# Substitutions in an antibody Fv against a PqqD family protein

The target is a PqqD family protein from Actinomycetes.

Target sequence: MRITAEPGVHTTILDDGSLFAVSPTGKVFRANPTAAAMWTAIVESDGDADQVAEAVANRYGIPGERARSDLAMLAGTLHDAQLIRWQS

Starting Fv, numbered sequentially along each chain: VH: EVQLQQSGPELVKPGASVKMSCKASGYIFLLYPMHWNKQSHGKSLEWIGYIIPYFGDTGYNHKFKGKATLTVDKSSSTAYMDVRTLTSEDSAVYYCGRETLGPKSYWGQGTTLTVSS VL: DVLMTQTPLSLPVSLGDQASISCRSSQTVYEFFDSPLLEWYLQKPGQSPKLLIYKASNRASGVPDRFSGSGSGTDFTLKISRVEAEDLGVYYCFQSGPDSYTFGGGTKLEIK

The two are predicted to dock like this:
């Protein structure tokens, strides 16, 4: 399963670590540094959901099952905001 | 439009098992955890467990370990709950619900289970 | 396991009153990226529960601004500034955590 940034999304990581993103429909999304780190893991892992979960677990020092749960929750939110695509 | 369509009412005898379903549509099934909840007549909601369709990970309320088993069929976007060794205490409405951190949540219409001799 | 103690169990009101419902957890509610995973639901008779508040203080889509949630740690509150007839029903808090997920016992908001 792959998670990839939606075509036409424009993002910037600000100096405080927060994410500023504009969706393809022009909606502005702002995310705190924690959500920005999740976004970074999605981009860096070539979209492989298992690799994203592992990267999140390492970055936050949490159990893999918690990272998988958190990823599922956040990815759903990002998909609803038109910031990612999800392909099985 | 997001929908969770649950299977119809069940009338079963004590000691039997039942498997109820929750068919998801209008969203990417694999992405969102699915929760199951129980509500006995006139009583509060109780959380049973969750399943993460993509990863297959489950978590159960201790009260329901060994009683309920959660599975999914990824190809049909359907979640299942198997409830075994039924007693009258299992008579309830059972809801499936899509996990969310955001401004919307989605619940099925409920499956009524009646366990009667 | 996290216990959620919800008070009061029954809250009789007159229309237009302010209402306040409390939820207390036995442990600090799990935070997802610095936000408590605590939700409030309203269940009307014969219906599935409907989300009112997510992450302790954010109103769900379509929820009127007379509803507000607050709290952190172990103590959470739902307030209704001016109760309307459509607000009657049973309110539940719900905590999501890595180890357990727990509903409060419910609060029935009803007319005096």
């Amino acid at each position: 399963m792959r998670i990839t940034a939606e075509p036409g999304v424009h993002t910037t990581i600000l100096d405080d670590g927060s994410l500023f993103a504009v969706s393809p429909t022009g909606k502005v999304f702002r995310a705190n540094p924690t959500a920005a780190a999740m976004w970074t893991a999605i981009v860096e892992s070539d979209g492989d959901a298992d690799q994203v979960a592992e990267a999140v677990a390492n970055r936050y020092g949490i159990p893999g099952e918690r990272a998988r749960s958190d990823l599922a929750m956040l990815a759903g939110t990002l998909h609803d905001a038109q910031l990612i695509r999800w392909q099985s | 439009e997001v929908q969770l369509q649950q299977s119809g009412p069940e009338l079963v005898k004590p000691g039997a098992s039942v498997k109820m379903s929750c068919k998801a549509s209008g969203y990417i099934f694999l992405l969102y955890p699915m929760h199951w909840n129980k509500q006995s007549h006139g009583k509060s909601l109780e959380w049973i467990g969750y399943i993460i369709p993509y990863f297959g990970d489950t978590g159960y309320n201790h009260k329901f370990k060994g009683k309920a088993t959660l599975t999914v069929d990824k190809s049909s976007s359907t979640a299942y709950m198997d409830v075994r060794t039924l007693t009258s205490e299992d008579s309830a409405v059972y809801y499936c619900g899509r996990e969310t951190l955001g401004p919307k949540s989605y619940w099925g219409q409920g499956t009524t289970l009646t366990v009667s001799s | 396991d996290v216990l959620m103690t919800q008070t009061p169990l029954s809250l009789p009101v007159s229309l237009g009153d302010q209402a306040s419902i409390s939820c207390r957890s036995s442990q600090t509610v799990y935070e997802f990226f610095d936000s408590p995973l605590l939700e409030w639901y309203l269940q009307k008779p014969g219906q599935s529960p409907k989300l009112l508040i997510y992450k302790a203080s954010n109103r769900a889509s379509g929820v009127p601004d007379r509803f507000s949630g607050s709290g952190s740690g172990t103590d959470f509150t739902l307030k209704i500034s001016r109760v309307e007839a459509e607000d009657l029903g049973v309110y539940y808090c719900f905590q999501s955590g890595p180890d357990s997920y727990t509903f409060g016992g419910g609060t029935k908001l009803e007319i005096k």

All structures and binding effects described here are computed predictions, not measurements.

## Heavy-chain D57W

Heavy-chain Asp57, in CDR-H2, lies against target Arg68 and forms a salt bridge with it. The D57W substitution is predicted to reduce affinity for the target sharply. The variant cannot be placed reliably on the target, so its contacts are unknown. The lost charge or the bulky indole could be responsible. The starting design remains the running best.

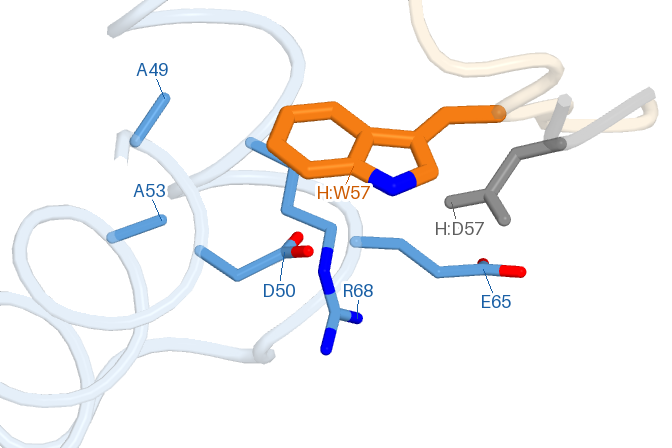
Heavy-chain D57W near target Asp50, Glu65 and Arg68, with the old side chain gray, the new one orange and target residues blue. Dashes in these pictures mark polar contacts in a single prediction; the discussion ignores those that don't recur across predictions.

## Heavy-chain P33K / light-chain E31L

Heavy-chain Pro33, in CDR-H1, touches target Ala72, while light-chain Glu31, in CDR-L1, has no stable contact. For P33K/E31L, predicted binding to the target is much higher.

Lys33 hydrogen-bonds to target Ser69 and lies along Ala72 and Met73, while Leu31 makes no lasting contact. Light-chain Phe32 gains target Thr77, and light-chain Leu37 loses Met73. Lysine's long stem and polar tip plausibly suit this partly nonpolar helix surface, but neither substitution can be credited alone. Both enter the running best.

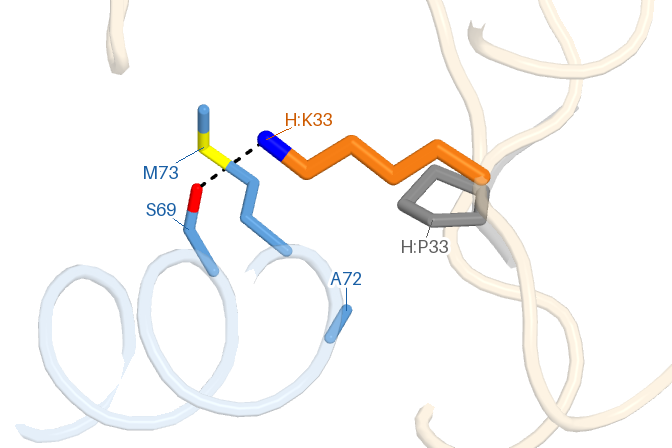
Heavy-chain P33K with target Ser69, Ala72 and Met73.

## Light-chain V29F

Light-chain Val29, in CDR-L1, has no steady contact with the target. Now, when it comes to V29F, predicted binding gets better.

Phe29 also stays off the target, but its neighbours change. Light-chain Leu31 gains a backbone hydrogen bond to target Asn32, and both it and heavy-chain Glu99 now touch Met73. Light-chain Phe32 loses target Thr77, and light-chain Phe33 loses Ala35 and Leu74. The larger side chain may act indirectly by reshaping the loop. V29F is carried forward.

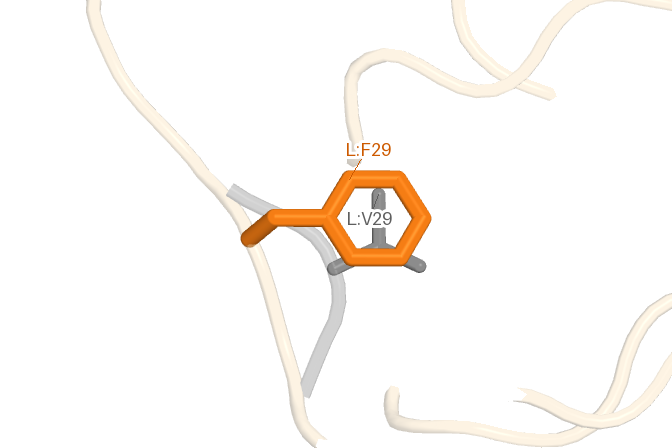
Light-chain V29F, with the old binder overlaid on the new pose and no target residue near enough to draw.

## Heavy-chain L30T

Heavy-chain Leu30, in CDR-H1, rests against target Met1. The L30T substitution is predicted to be roughly neutral with respect to affinity. Thr30 gives up Met1 and hydrogen-bonds to target Trp86, which heavy-chain Tyr54 now also touches. The new contacts seem to offset the lost one. The running best keeps Leu30.

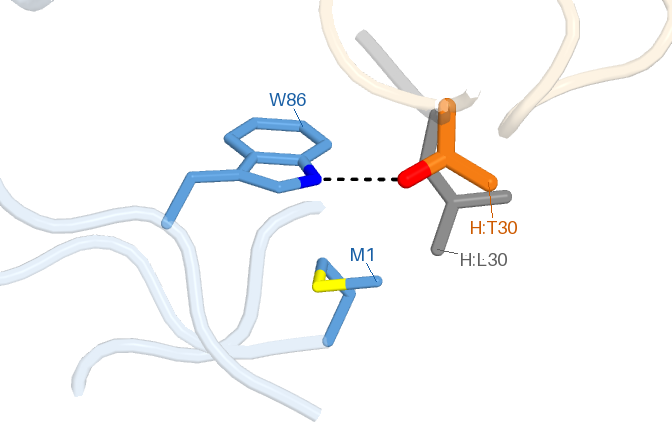
Heavy-chain L30T with target Met1 and Trp86.

## Heavy-chain P103D

Heavy-chain Pro103, in CDR-H3, makes no persistent contact with the target. For P103D, predicted binding is higher.

Asp103 makes none either, yet heavy-chain Leu101 gains target Gly76, light-chain Phe33 gains Thr77, and light-chain Pro98 gains Met73. Proline restricts the backbone, so replacing it may let CDR-H3 settle more closely against the target helix. P103D joins the running best.

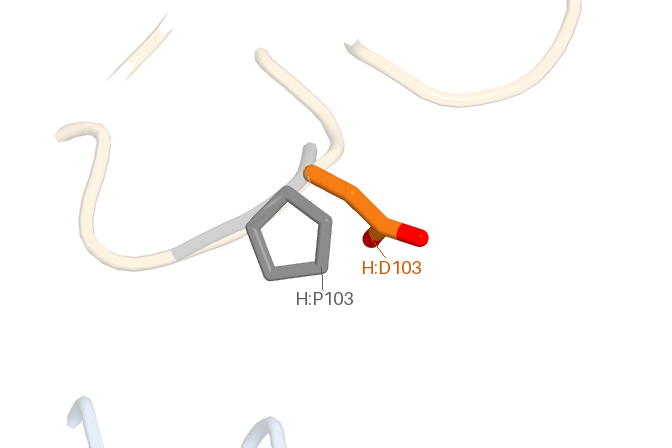
Heavy-chain P103D, with no target residue close enough to show.

## Heavy-chain L101I

Heavy-chain Leu101, in CDR-H3, covers target Met73, Gly76 and Thr77. When it comes to L101I, predicted binding gets worse.

Ile101 retains only Thr77. Heavy-chain Tyr32 loses packing against target His79 and Asp80, and light-chain Leu31 loses Asp70, although light-chain Pro98 gains Arg66 and a backbone hydrogen bond to Ser69. Isoleucine is as large as leucine but branches nearer the backbone, which probably fits this helix face less well. Leu101 stays.

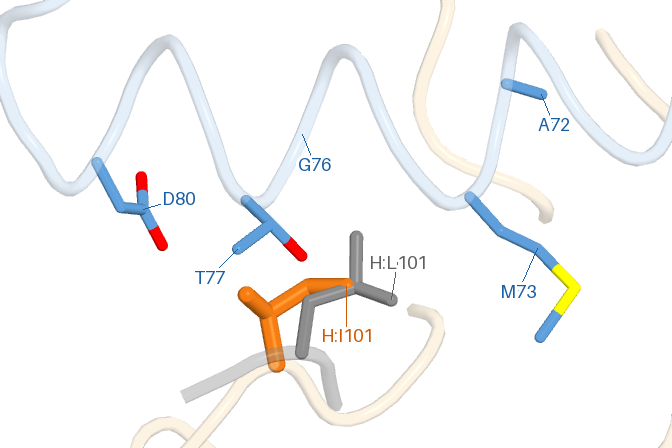
Heavy-chain L101I with target Met73, Gly76 and Thr77.

## Heavy-chain D57V

In the running best, heavy-chain Asp57 still pairs with target Arg68. The D57V substitution is predicted to leave affinity about the same.

Val57 cannot form the salt bridge, but it lies against target Glu65 and Arg68. The charge therefore seems dispensable when a compact side chain supplies packing, which suggests that bulk was the difficulty with tryptophan. Asp57 is retained.

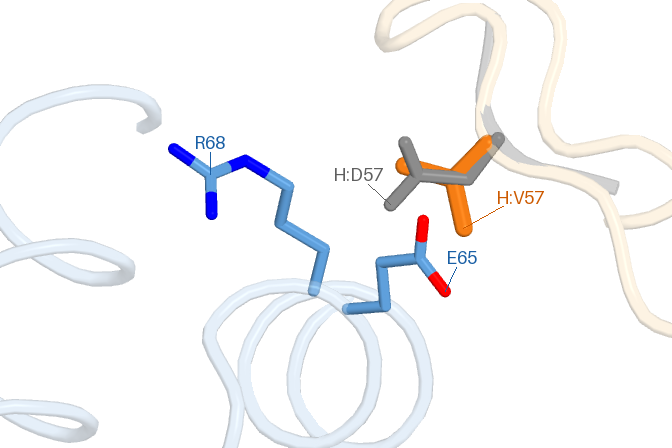
Heavy-chain D57V with target Glu65 and Arg68.

## Light-chain F32K

Light-chain Phe32, in CDR-L1, sits among target Thr34, Ala35, Asp70, Met73 and Leu74, and shares a backbone-to-backbone hydrogen bond with target Asn32. For F32K, predicted binding is much lower.

No dependable bound arrangement emerges. A flexible, charged lysine is probably a poor replacement for an aromatic ring in this largely nonpolar pocket, even with Asp70 nearby. The running best is unchanged.

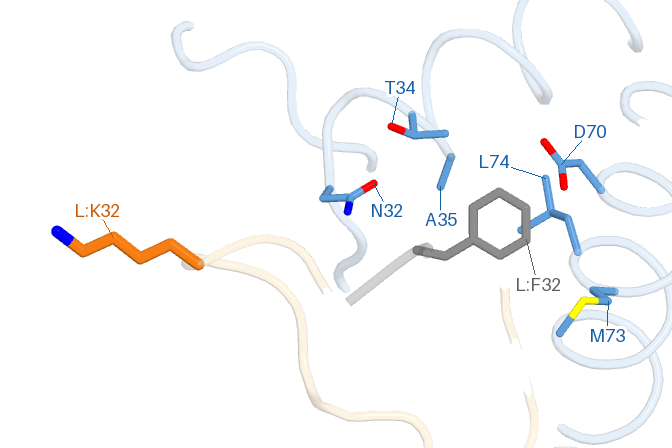
Light-chain F32K, overlaid on the earlier design's pose, with target Asn32, Ala35, Asp70, Met73 and Leu74.

## Heavy-chain Y32D

Heavy-chain Tyr32, in CDR-H1, lies over target Gly76, His79 and Asp80 and hydrogen-bonds to the latter two. Now, when it comes to Y32D, predicted binding gets worse.

Asp32 touches only target Trp86. Heavy-chain Lys33 gains Ala72, but heavy-chain Ile52 loses Ser69, and light-chain Leu31 and Pro98 lose Asp70 and Met73, respectively. Aspartate is probably too short to replace tyrosine's bonds, and its charge may be unwelcome near Asp80. Tyr32 stays.

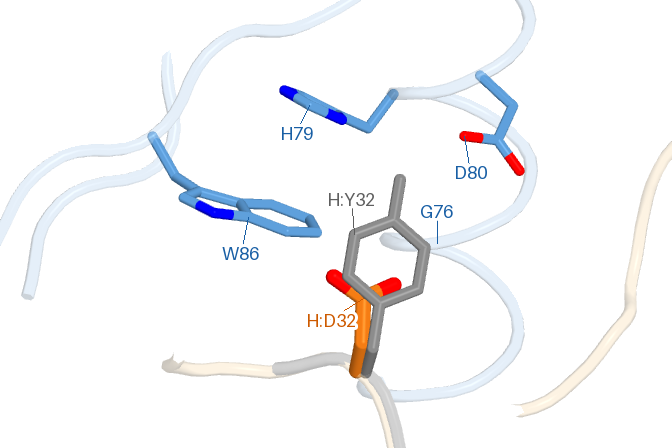
Heavy-chain Y32D with target Gly76, His79, Asp80 and Trp86.

## Light-chain F32S

This design places a small polar residue at light-chain Phe32, whose ring occupies the pocket by target Ala35, Met73 and Leu74. The F32S substitution is predicted to reduce affinity greatly.

Ser32 only grazes Met73. Light-chain Leu31 loses its hydrogen bond to target Asn32 and its contact with Asp70, and heavy-chain Tyr32 loses packing against His79. Light-chain Phe33 picks up Ala35 and Leu74, apparently without compensating. Together, the serine and lysine designs suggest that this pocket needs a large hydrophobic group. Phe32 is kept.

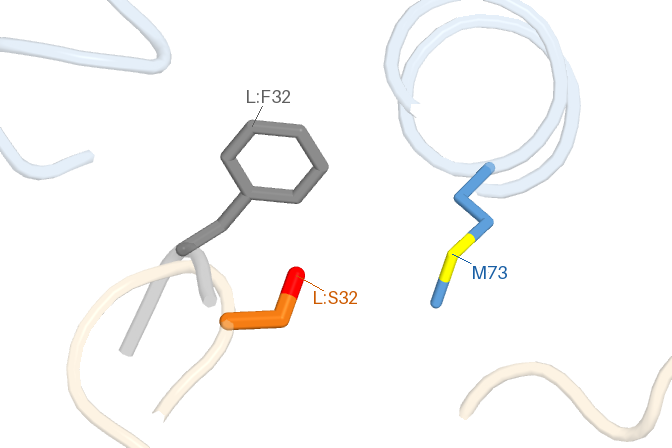
Light-chain F32S with target Met73, showing the old binder overlaid on the new pose.

## Heavy-chain Y32F

Y32F removes only the hydroxyl from heavy-chain Tyr32, the hydrogen-bond partner of target His79 and Asp80. For Y32F, predicted binding is lower.

The phenylalanine touches target Gly76, Asp80 and Trp86, but the hydrogen bonds are gone, and light-chain Leu31 loses Asp70. Neither a ring alone nor a short polar group matches tyrosine, so the position probably needs a hydroxyl held at the ring's full reach. The running best keeps Tyr32.

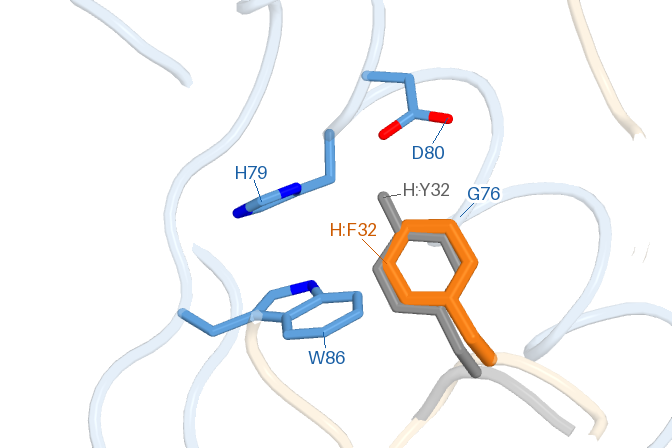
Heavy-chain Y32F with target Gly76, His79, Asp80 and Trp86.

## Heavy-chain Y54T/T58N

In CDR-H2, heavy-chain Tyr54 contacts target Met1 and Asp50 and hydrogen-bonds to Asp50, while heavy-chain Thr58 has no stable contact. When it comes to Y54T/T58N, predicted binding gets much worse.

Thr54 keeps only Met1, and Asn58 just brushes target Glu65. Farther away, light-chain Asp99 loses its salt bridge to Arg66, light-chain Pro98 loses Met73, and heavy-chain Tyr32 loses packing against His79. Threonine's failure to reach Asp50 is a plausible cause, though the two effects cannot be separated. Neither substitution is kept.

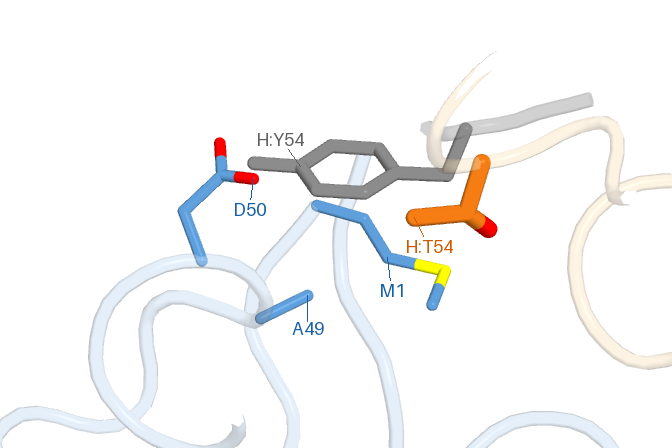
Heavy-chain Y54T with target Met1, Ala49 and Asp50.

## Light-chain L31V

Light-chain Leu31 lies against target Asp70 and Met73, and its backbone hydrogen-bonds to target Asn32. The L31V substitution is predicted to reduce affinity.

Val31 preserves the backbone bond but loses the packing. Heavy-chain Lys33 trades Met73 for Ala72, and light-chain Phe33 gains Leu74. Valine is probably too short to reach the helix, suggesting that leucine's side chain contributes in the present design. Leu31 stays.

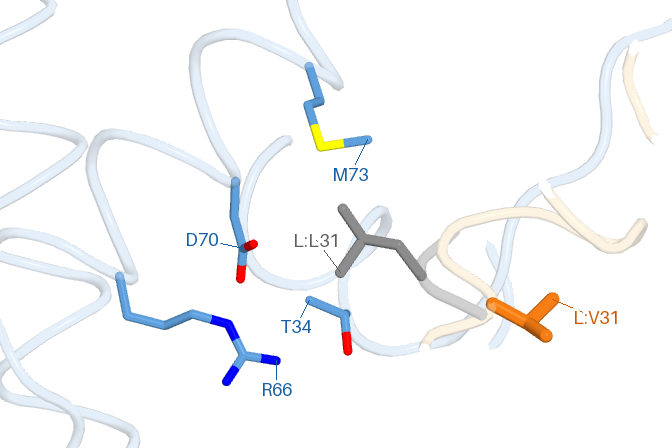
Light-chain L31V with target Asp70 and Met73.

## Heavy-chain D57K / light-chain D99Q

Heavy-chain Asp57 forms a salt bridge with target Arg68, and light-chain Asp99, in CDR-L3, forms one with Arg66. For D57K/D99Q, predicted binding is far lower.

The model finds no trustworthy placement for this variant. Since valine is tolerated at position 57, losing that bridge alone is an unlikely explanation. Repulsion between lysine and Arg68, loss of the Arg66 bridge, or both may be responsible. The running best keeps both aspartates.

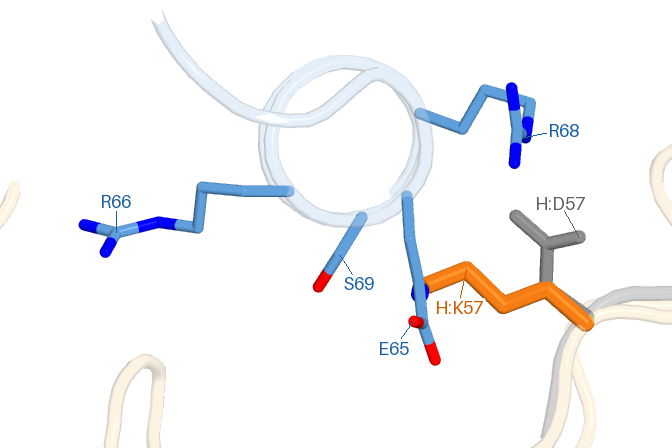
Heavy-chain D57K, overlaid on the earlier design's pose, with target Glu65, Arg66, Arg68 and Ser69.

## Heavy-chain L31G

Heavy-chain Leu31, in CDR-H1, nestles against target Ala75 and Trp86. Now, when it comes to L31G, predicted binding gets worse.

Gly31 only skims target Met1, Ala72, Gly76 and Trp86. Heavy-chain Phe55 loses Leu71 and light-chain Pro98 loses Met73, while gains elsewhere include a hydrogen bond from heavy-chain Tyr50 to Ser69. Removing the side chain probably leaves a nonpolar patch uncovered and may loosen the loop. Leu31 is retained.

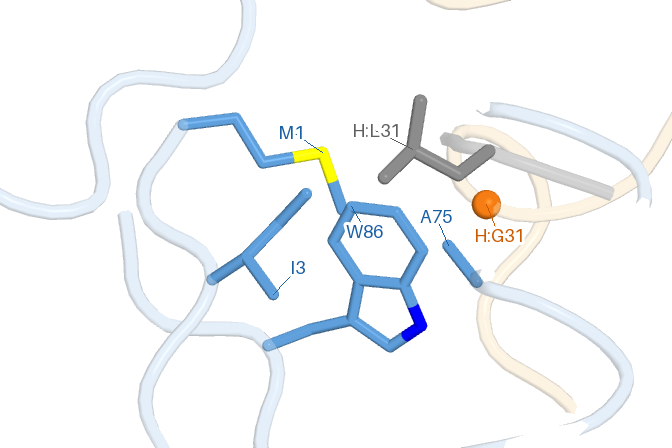
Heavy-chain L31G with target Met1, Ile3, Ala75 and Trp86.

## The overall best design

The best design combines heavy-chain P33K/P103D with light-chain V29F/E31L. It is predicted to bind far better than the starting Fv, and its interface is modelled with confidence.

Final sequence: VH: EVQLQQSGPELVKPGASVKMSCKASGYIFLLYKMHWNKQSHGKSLEWIGYIIPYFGDTGYNHKFKGKATLTVDKSSSTAYMDVRTLTSEDSAVYYCGRETLGDKSYWGQGTTLTVSS VL: DVLMTQTPLSLPVSLGDQASISCRSSQTFYLFFDSPLLEWYLQKPGQSPKLLIYKASNRASGVPDRFSGSGSGTDFTLKISRVEAEDLGVYYCFQSGPDSYTFGGGTKLEIK

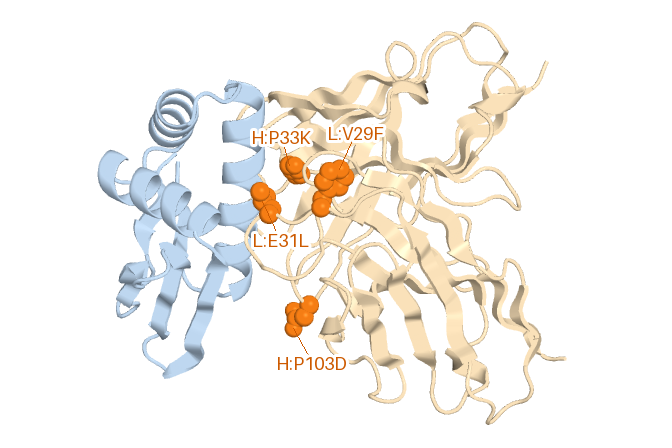
The final complex, with the target pale blue, the binder pale orange and the side chains that differ from the start as orange spheres.

## What this target wants from a binder

The predictions favor close hydrophobic coverage of the target helix around Met73. Light-chain position 32 wants a large nonpolar side chain such as phenylalanine. Leucine is favored at light-chain 31 and heavy-chain 101, and also at heavy-chain 31, beside target Ala75 and Trp86.

Among the polar contacts, the predictions favor tyrosine at heavy-chain 32 for target His79 and Asp80. Heavy-chain Lys33 for Ser69, heavy-chain Tyr54 for Asp50 and light-chain Asp99 for Arg66 also look worth keeping, although each is tested only alongside another substitution. Heavy-chain 57 accepts a compact aspartate or valine, and heavy-chain 30 accepts leucine or threonine. Away from direct contact, light-chain Phe29 and heavy-chain Asp103 are favored, probably for their effects on loop shape.

The changes to avoid, by these predictions, are small or charged residues at light-chain 32, loss of the hydroxyl at heavy-chain 32, shortening or β-branching the leucines at light-chain 31 and heavy-chain 101, and glycine at heavy-chain 31. Next to target Arg68, avoid tryptophan and probably positive charge as well.